# Fitting a helical minibinder to a bacterial PIN family toxin

How does a binder cover greasy side chains when charged ones lie right beside them? Burying hydrocarbon is generally favorable, but taking water away from a charge is costly unless a partner replaces it. This site, on a putative PIN family toxin component of a bacterial toxin-antitoxin system, presents both kinds of chemistry.

The target sequence is: MPTLRRVVFDTNVLISAYLWPGMPRTALDMTRSGRIILVSAQPAIEEFVRVLGYRKFGLSPQEIAPLVDDLMSLSTIVHPRHTVDVVTRDPTDNLFLEIALQGKCSMLVSGDRHLLDLRRYRRTRILTPAAFVRSFSPHYS

Our 67-residue starting binder is: SVEEEIAALEFTLVVLEIRIERHESMLANPGGMSGEEIENTKRQLQIDKDLFKSVDEKLERILKALQ

Co-folded model of the target and the binder:
């Protein structure tokens, strides 16, 4: 049985994907095919809701609820343990590395320089949305 | 600030309440939902309830600490 690729997207990639066209949206749309398993966790979903609630986005709870429904319908939920120590000093960065570890993810998709500067955490590559999209684009002869 | 954190937690609880009410309504009147759709709705509902409890407990701890 072929093993599907398991990936985690950080909060800002998810926000961008749901709110605007661009490479984050293209990356999220690629996970809808069922060939790629999107992984998340309850604290990441809480963060997603919290950030979407920022005044600058102008979204009501009624507008946010269906976005969460879509994210959860796409996602396999894992339970992070606080085992990722001080790879970075940002607890949010550590959360996504922990999700990648617990979810056995091959990729973490992020635009955050602190995460991207790591290039890799254990077996997880850390990629921009554009690099992620390129990794699944078929070659044409 | 503490006030901004309280507001964010309260906002999250409202989003979760909307989702819980919607999912419970769907399960009460499943209509043409497939078995897979019903099971997914049950899973999301349980996650929403667990998250609501966690967020509510965080909020209660903050409010208690302010007394």
């Amino acid at each position: 049985m072929p093993t599907l690729r398991r990936v985690v997207f950080d909060t800002n990639v998810l926000i961008s994907a749901y709110l605007w066209p661009g490479m984050p949206r293209t990356a999220l749309d690629m996970t809808r095919s069922g060939r790629i398993i999107l992984v998340s966790a309850q604290p990441a979903i809480e963060e997603f809701v919290r950030v979407l609630g920022y005044r600058k986005f102008g979204l009501s709870p009624q507008e946010i609820a269906p976005l969460v429904d879509d994210l959860m319908s796409l996602s396999t939920i894992v339970h992070p343990r606080h085992t990722v120590d001080v790879v970075t000093r940002d607890p949010t960065d550590n959360l996504f590395l922990e999700i990648a570890l617990q979810g056995k993810c091959s990729m973490l998709v992020s635009g955050d320089r602190h995460l991207l500067d790591l290039r890799r955490y254990r077996r997880t590559r850390i990629l921009t949305p554009a690099a992620f999209v390129r990794s699944f684009s078929p070659h044409y002869s | 600030s503490v006030e901004e954190e309280i507001a964010a937690l309260e906002f999250t609880l409202v989003v979760l309440e909307i989702r819980i009410e919607r999912h419970e309504s769907m399960l009460a009147n499943p209509g043409g939902m497939s078995g897979e759709e019903i099971e997914n709705t049950k899973r999301q509902l349980q996650i929403d309830k667990d998250l609501f409890k966690s967020v509510d407990e965080k909020l209660e701890r903050i409010l208690k600490a302010l007394q």

All structures and binding outcomes here come from computation, with nothing measured at the bench.

At the start, the binder's first helix lies across the target's Val49, Pro61, Ile64 and Ala65 and forms salt bridges to Asp69. Its second helix reaches the target's Gln42, Glu46 and Ile77. Every mutation is in the binder, and each mutant is compared with the incumbent, the best design so far.

## Phe11Met

What happens when Phe11, on the first helix, becomes methionine? Computed binding goes up, and this mutant becomes the incumbent. Methionine touches the same target residues as the ring did, Gly53, Pro61 and Ile64, while the binder's Ala8 gains contact with the target's Tyr54. A flexible chain may settle against this nonpolar patch more easily than a rigid ring.

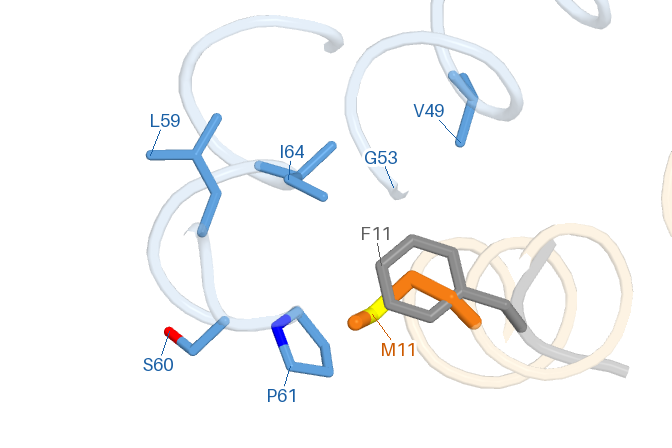
Phe11Met near the target's Gly53, Pro61 and Ile64, with the old side chain gray, the new one orange and target residues blue. Each close-up shows one of several predicted models, with close polar atoms joined by dashes; the description keeps to bonds found in a majority of the models.

## Thr12Ile, Ile18Val and Arg19Lys

How do three simultaneous mutations on the first helix fare? They rank higher and are all carried forward. The binder shifts on the target. Where Thr12 touched only Val49, the more hydrophobic Ile12 reaches Ile45, Glu46, Val49 and Met72. Val18 gives up the contacts Ile18 made with Pro61 and Gln62. Lys19 keeps the salt bridge to Asp69 and trades Ala65 and Val68 for Met72 and a hydrogen bond to Ser73. The wider reach of Ile12 is a plausible contributor, but no single mutation can claim the gain.

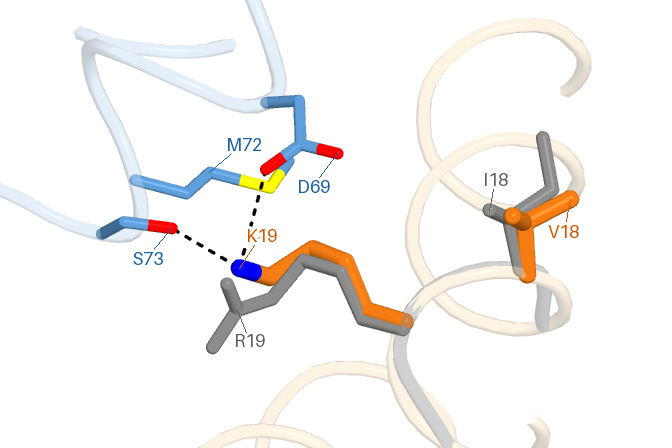
Arg19Lys and Ile18Val with the target's Asp69, Met72 and Ser73, the old binder overlaid on the new pose.

## Met11Ile

And if position 11 takes a branched side chain? Met11Ile is expected to help, and it joins the incumbent. Isoleucine retains the target's Val49, Pro61 and Ile64 and loses Ala65, so added contact cannot explain the result. Perhaps a compact side chain fits well while giving up less freedom of motion.

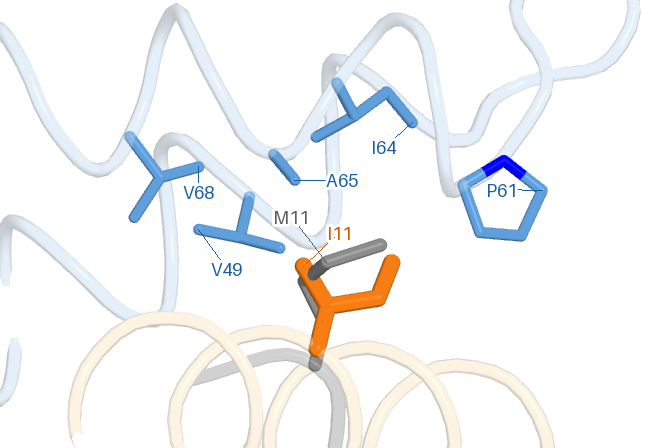
Met11Ile beside the target's Val49, Pro61, Ile64 and Ala65.

## Arg22Lys

Can lysine stand in for Arg22, farther along the first helix? Computed binding is essentially unchanged, so the incumbent stays. Arginine formed a salt bridge with the target's Asp69, whereas lysine makes no lasting contact. That bridge seems dispensable, at least while the positive charge remains.

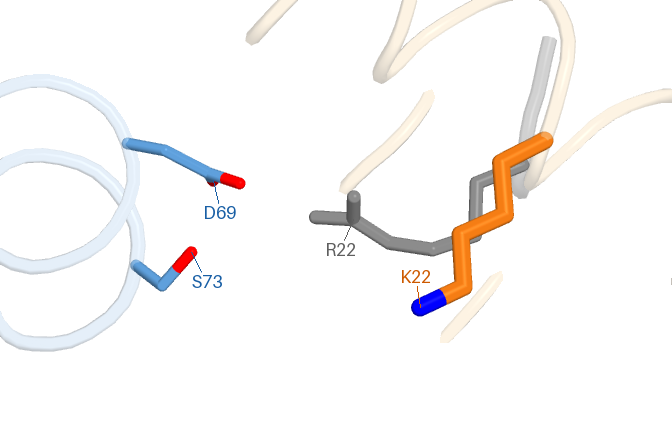
Arg22Lys with the target's Asp69 and Ser73.

## Leu9Ile, Ile12Val and Leu51Ile

What comes of exchanging three aliphatic residues, across both helices, for close relatives? The mutant ranks far lower and is set aside. Previously Leu9 rested on the target's Glu46, Ile12 on the patch around Val49, and Leu51 on Gln42 and Ile77. Now the binder cannot be placed reliably, so its new contacts are unknown. A shorter side chain and altered branching may spoil the fit, but we cannot apportion the blame.

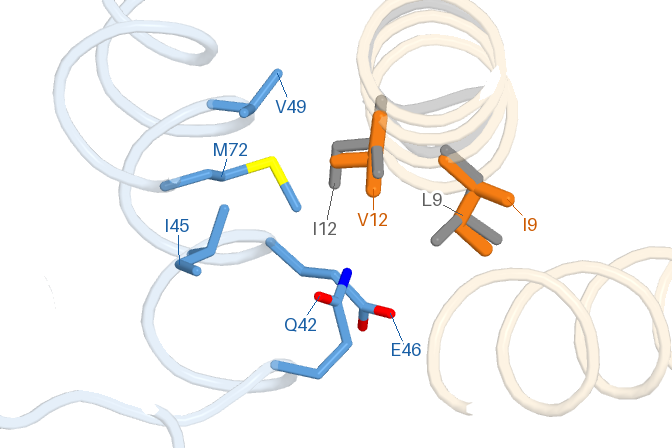
Ile12Val and Leu9Ile near the target's Ile45, Glu46, Val49 and Met72.

## Ala8Phe

What does an aromatic ring do in place of Ala8 on the first helix? Computed binding drops sharply. Phenylalanine touches the target's Val49 and Arg50 just as alanine did, but the binder's Glu4 loses Arg50 and its Ile11 loses Ile64. The ring probably props apart surfaces that a methyl group lets close. Alanine stays.

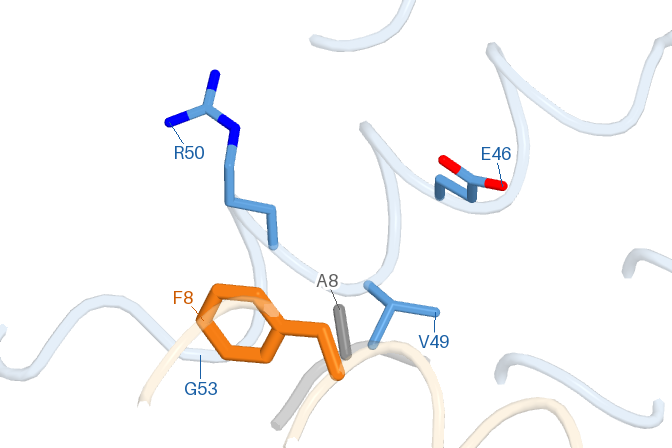
Ala8Phe beside the target's Val49 and Arg50.

## Lys19Asn

Suppose Lys19 becomes a short, neutral asparagine? This is expected to hurt, and lysine is retained. A lone hydrogen bond to the target's Asp69 replaces the salt bridge, the packing on Met72 and the bond to Ser73. The binder's Arg22 also loses its bridge to Asp69. Both reach and charge may matter here.

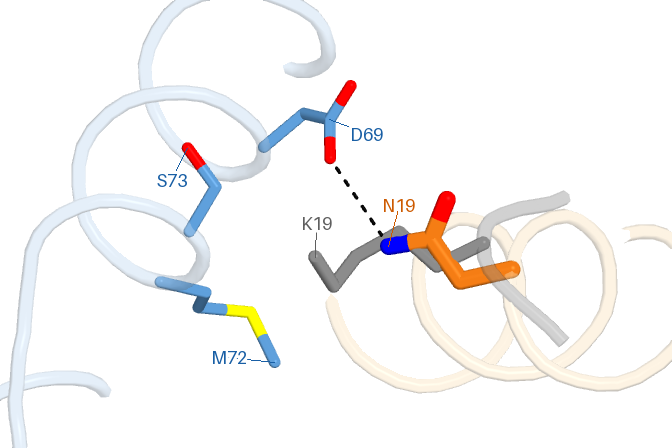
Lys19Asn with the target's Asp69, Met72 and Ser73.

## Ile11Tyr

How does tyrosine do at position 11? It ranks much lower, leaving isoleucine in place. Tyrosine keeps the target's Val49, Pro61 and Ile64 and adds Gly53, but the binder shifts. Its Val14 and Val15 gain contacts while Glu4 loses Arg50 and Ala8 loses Val49. Together with the earlier phenylalanine, this suggests that rings suit the patch less well than aliphatic chains.

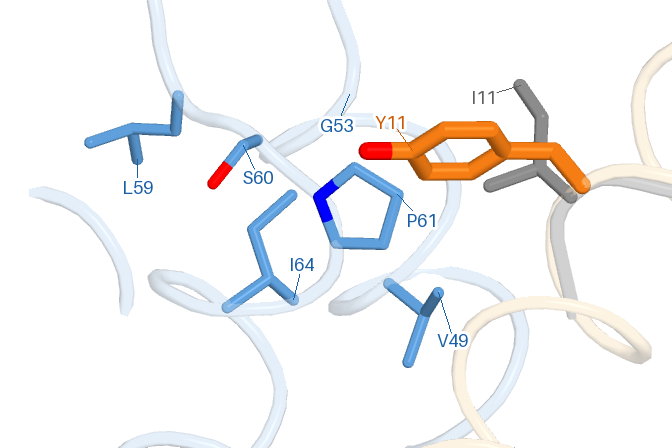
Ile11Tyr near the target's Val49, Gly53, Pro61 and Ile64, the old binder overlaid on the new pose.

## Leu51Pro

What if proline replaces Leu51 in the second helix? Computed binding goes down steeply, and the mutation is dropped. Leucine lay against the target's Gln42 and Ile77, while proline only grazes Gln42. The binder's Ser54 loses its hydrogen bond to Gln42, Lys58 leaves Glu46, and Ile12 leaves Ile45. Proline lacks the backbone NH that a helix uses for hydrogen bonding, so distortion may compound the lost packing.

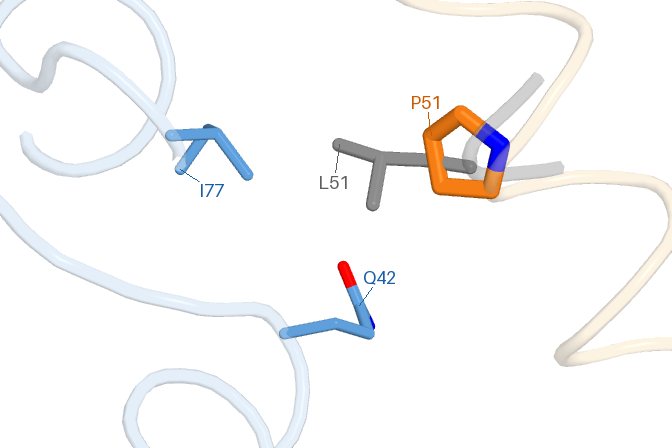
Leu51Pro beside the target's Gln42 and Ile77.

## Glu5Asp, Leu9Val and Arg22Asp

Where do three shorter side chains on the first helix leave us? They are expected to hurt badly, and none is kept. Glu5 sat near the like-charged Glu46 of the target, and Asp5 instead just brushes Arg50. Val9 loses leucine's contact with Glu46, and Asp22 loses the bridge to Asp69. Any relief of repulsion at position 5 seems outweighed, though the three effects cannot be separated.

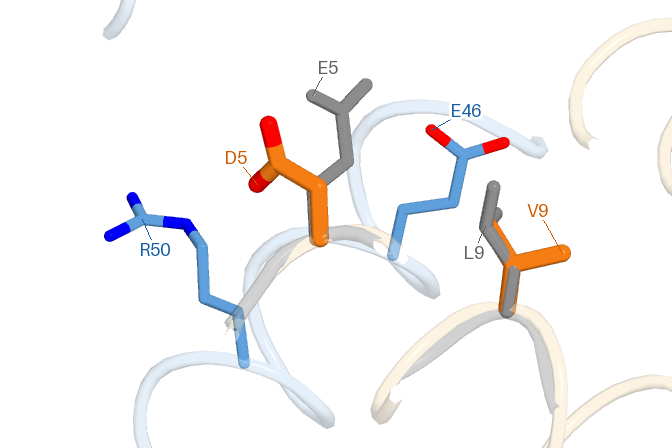
Glu5Asp and Leu9Val with the target's Glu46 and Arg50.

## Arg22Glu

What does reversing the charge at position 22 do by itself? The mutant ranks lower, so arginine remains. Glutamate loses the bridge to the target's Asp69 and finds no steady partner. Lysine lost the same bridge at no evident cost, which points to repulsion between the two acids as the likelier cause.

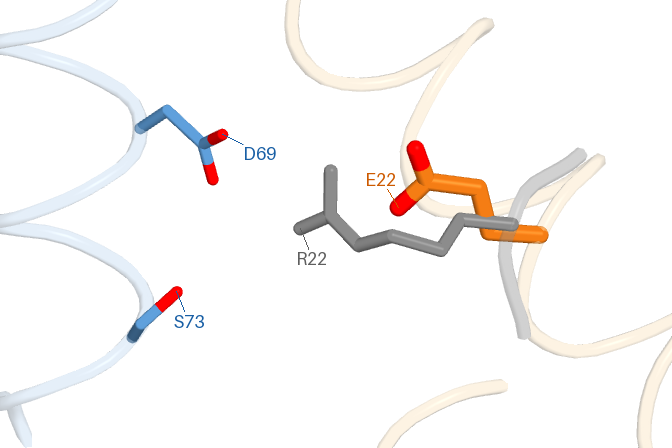
Arg22Glu with the target's Asp69 and Ser73.

## Glu4Ala, Ala8Lys and Ser54Lys

How does the binder respond to one acid fewer and a new lysine on each helix? Computed binding falls a long way, and the incumbent stands. Glu4 and Ala8 both lay against the target's Arg50, and Ser54 hydrogen bonded to Gln42. The mutant has no trustworthy modelled position. Lys8 could crowd and repel Arg50, but that is a guess with three mutations in play.

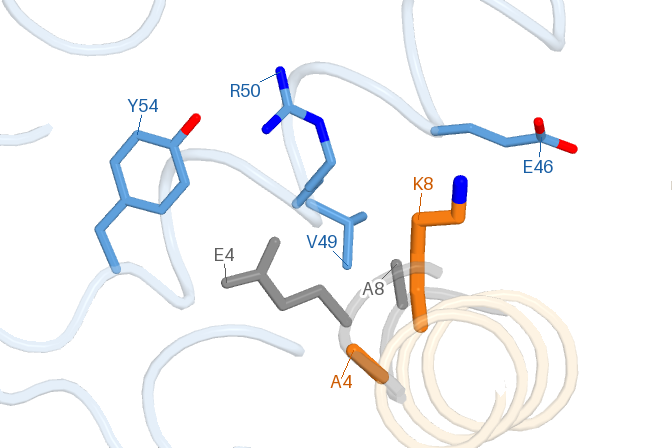
Ala8Lys and Glu4Ala near the target's Val49, Arg50 and Tyr54.

## Leu51Gln

What about glutamine, a polar residue comfortable in helices, at position 51? It is expected to hurt considerably, and leucine stays. Firm packing on the target's Gln42 and Ile77 gives way to glancing contact with those two and Ile45. Since glutamine should preserve the helix, leucine's hydrophobic bulk itself appears important.

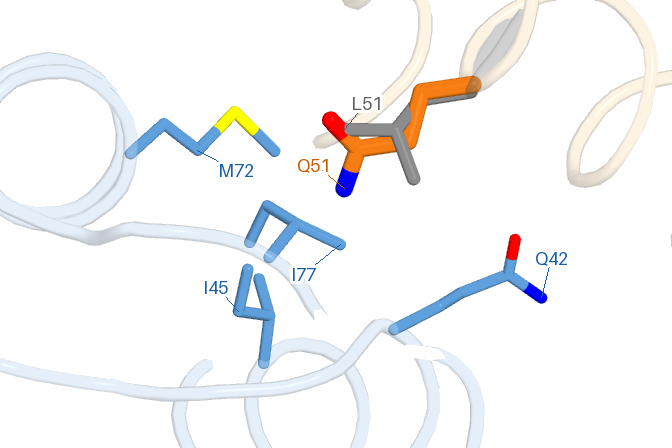
Leu51Gln among the target's Gln42, Ile45 and Ile77.

## Val55Gln

And glutamine one turn along, in place of Val55? This mutant ranks far below the incumbent and is discarded. It keeps valine's contact with the target's Gln42 and adds a hydrogen bond to Glu46, but the binder's Leu51 loses Ile77 and its Ser54 loses the bond to Gln42. A new hydrogen bond may be a poor trade when it unsettles the neighbors.

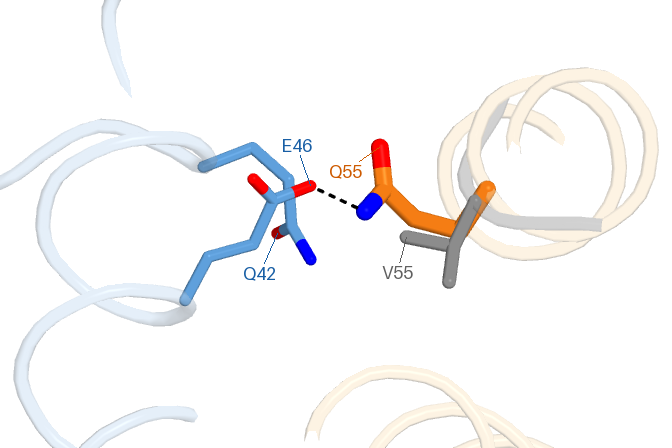
Val55Gln with the target's Gln42 and Glu46.

## Lys19Arg

What happens when position 19 returns to its original arginine? Computed binding goes up, giving a new incumbent. Arginine keeps lysine's interactions with the target's Asp69, Met72 and Ser73 and adds a hydrogen bond to the backbone of Asp69. Its guanidinium group can serve several acceptors at once, which probably explains the gain. Elsewhere, the binder's Val15 takes over Met72 from Ile12, and Leu51 loses Ile77. The earlier triple mutant may therefore have advanced despite its lysine.

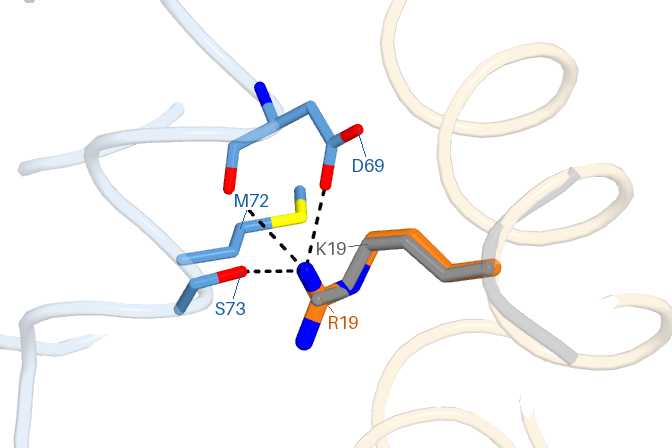
Lys19Arg beside the target's Asp69, Met72 and Ser73.

## Leu9Gln

Does it matter if Leu9 becomes glutamine? The ranking holds about level, and the incumbent keeps leucine. Glutamine still lies against the target's Glu46 and adds a hydrogen bond to it. That bond may merely repay the cost of displacing water.

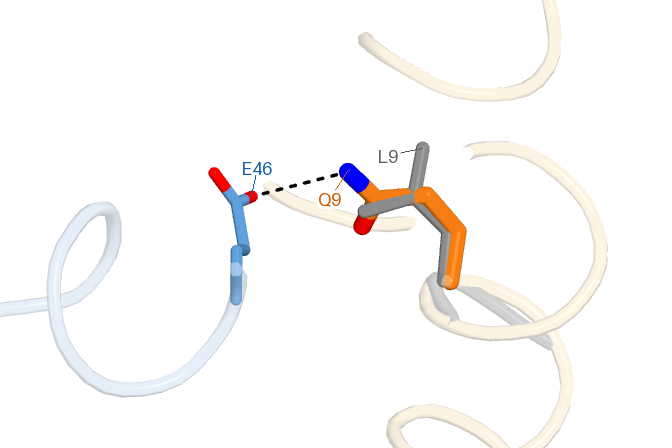
Leu9Gln with the target's Glu46.

## Arg19Gln

How does glutamine compare with arginine at position 19? Computed binding goes down markedly, so arginine stays. Glutamine hydrogen bonds to the target's Ser73 and to Asp69, backbone included, but the salt bridge is gone, and neither it nor the binder's Val15 packs on Met72. As with asparagine, hydrogen bonds alone seem unable to replace a long, positive side chain.

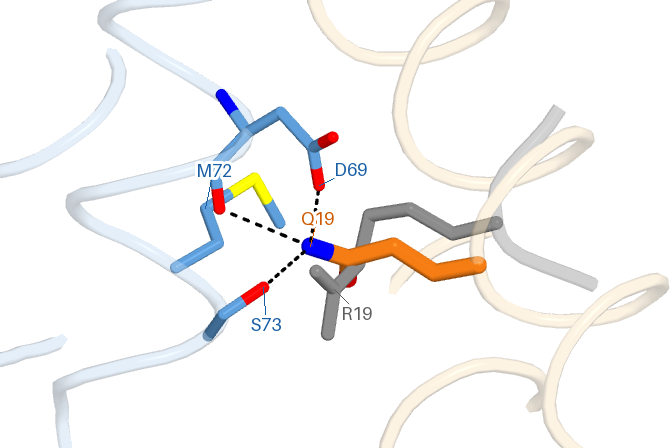
Arg19Gln with the target's Asp69, Met72 and Ser73.

## What this target wants from a binder

The best design overall is the Lys19Arg mutant: SVEEEIAALEIILVVLEVRIERHESMLANPGGMSGEEIENTKRQLQIDKDLFKSVDEKLERILKALQ

It differs from the start by Phe11Ile, Thr12Ile and Ile18Val, and it ranks far higher, with a confidently predicted interface.

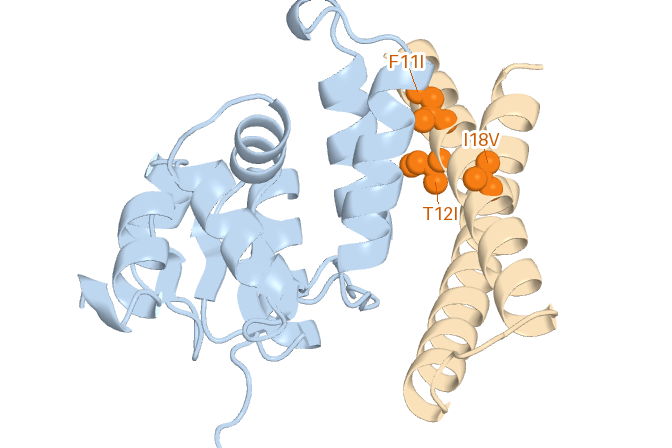
The final complex, with the target pale blue, the binder pale orange and side chains that differ from the start as orange spheres.

On the first helix, the predictions favor a small residue at position 8, against the target's Val49 and Arg50, and isoleucine at 11, against Val49, Pro61 and Ile64. Ile12 and Val15 extend this hydrophobic strip toward the target's Ile45 and Met72, though neither was tested alone. Position 19 does best with arginine, which engages Asp69, Met72 and Ser73 together. Position 22 accepts arginine or lysine, and position 9 leucine or glutamine.

On the second helix, the predictions favor keeping Leu51 and Val55 against the target's Gln42, to which Ser54 hydrogen bonds. The binder's Glu4 and Lys58 add modelled salt bridges to the target's Arg50 and Glu46, respectively.

The choices predicted to weaken binding are aromatic rings at 8 or 11, neutral amides at 19, an acid at 22, proline at 51, and glutamine at 51 or 55.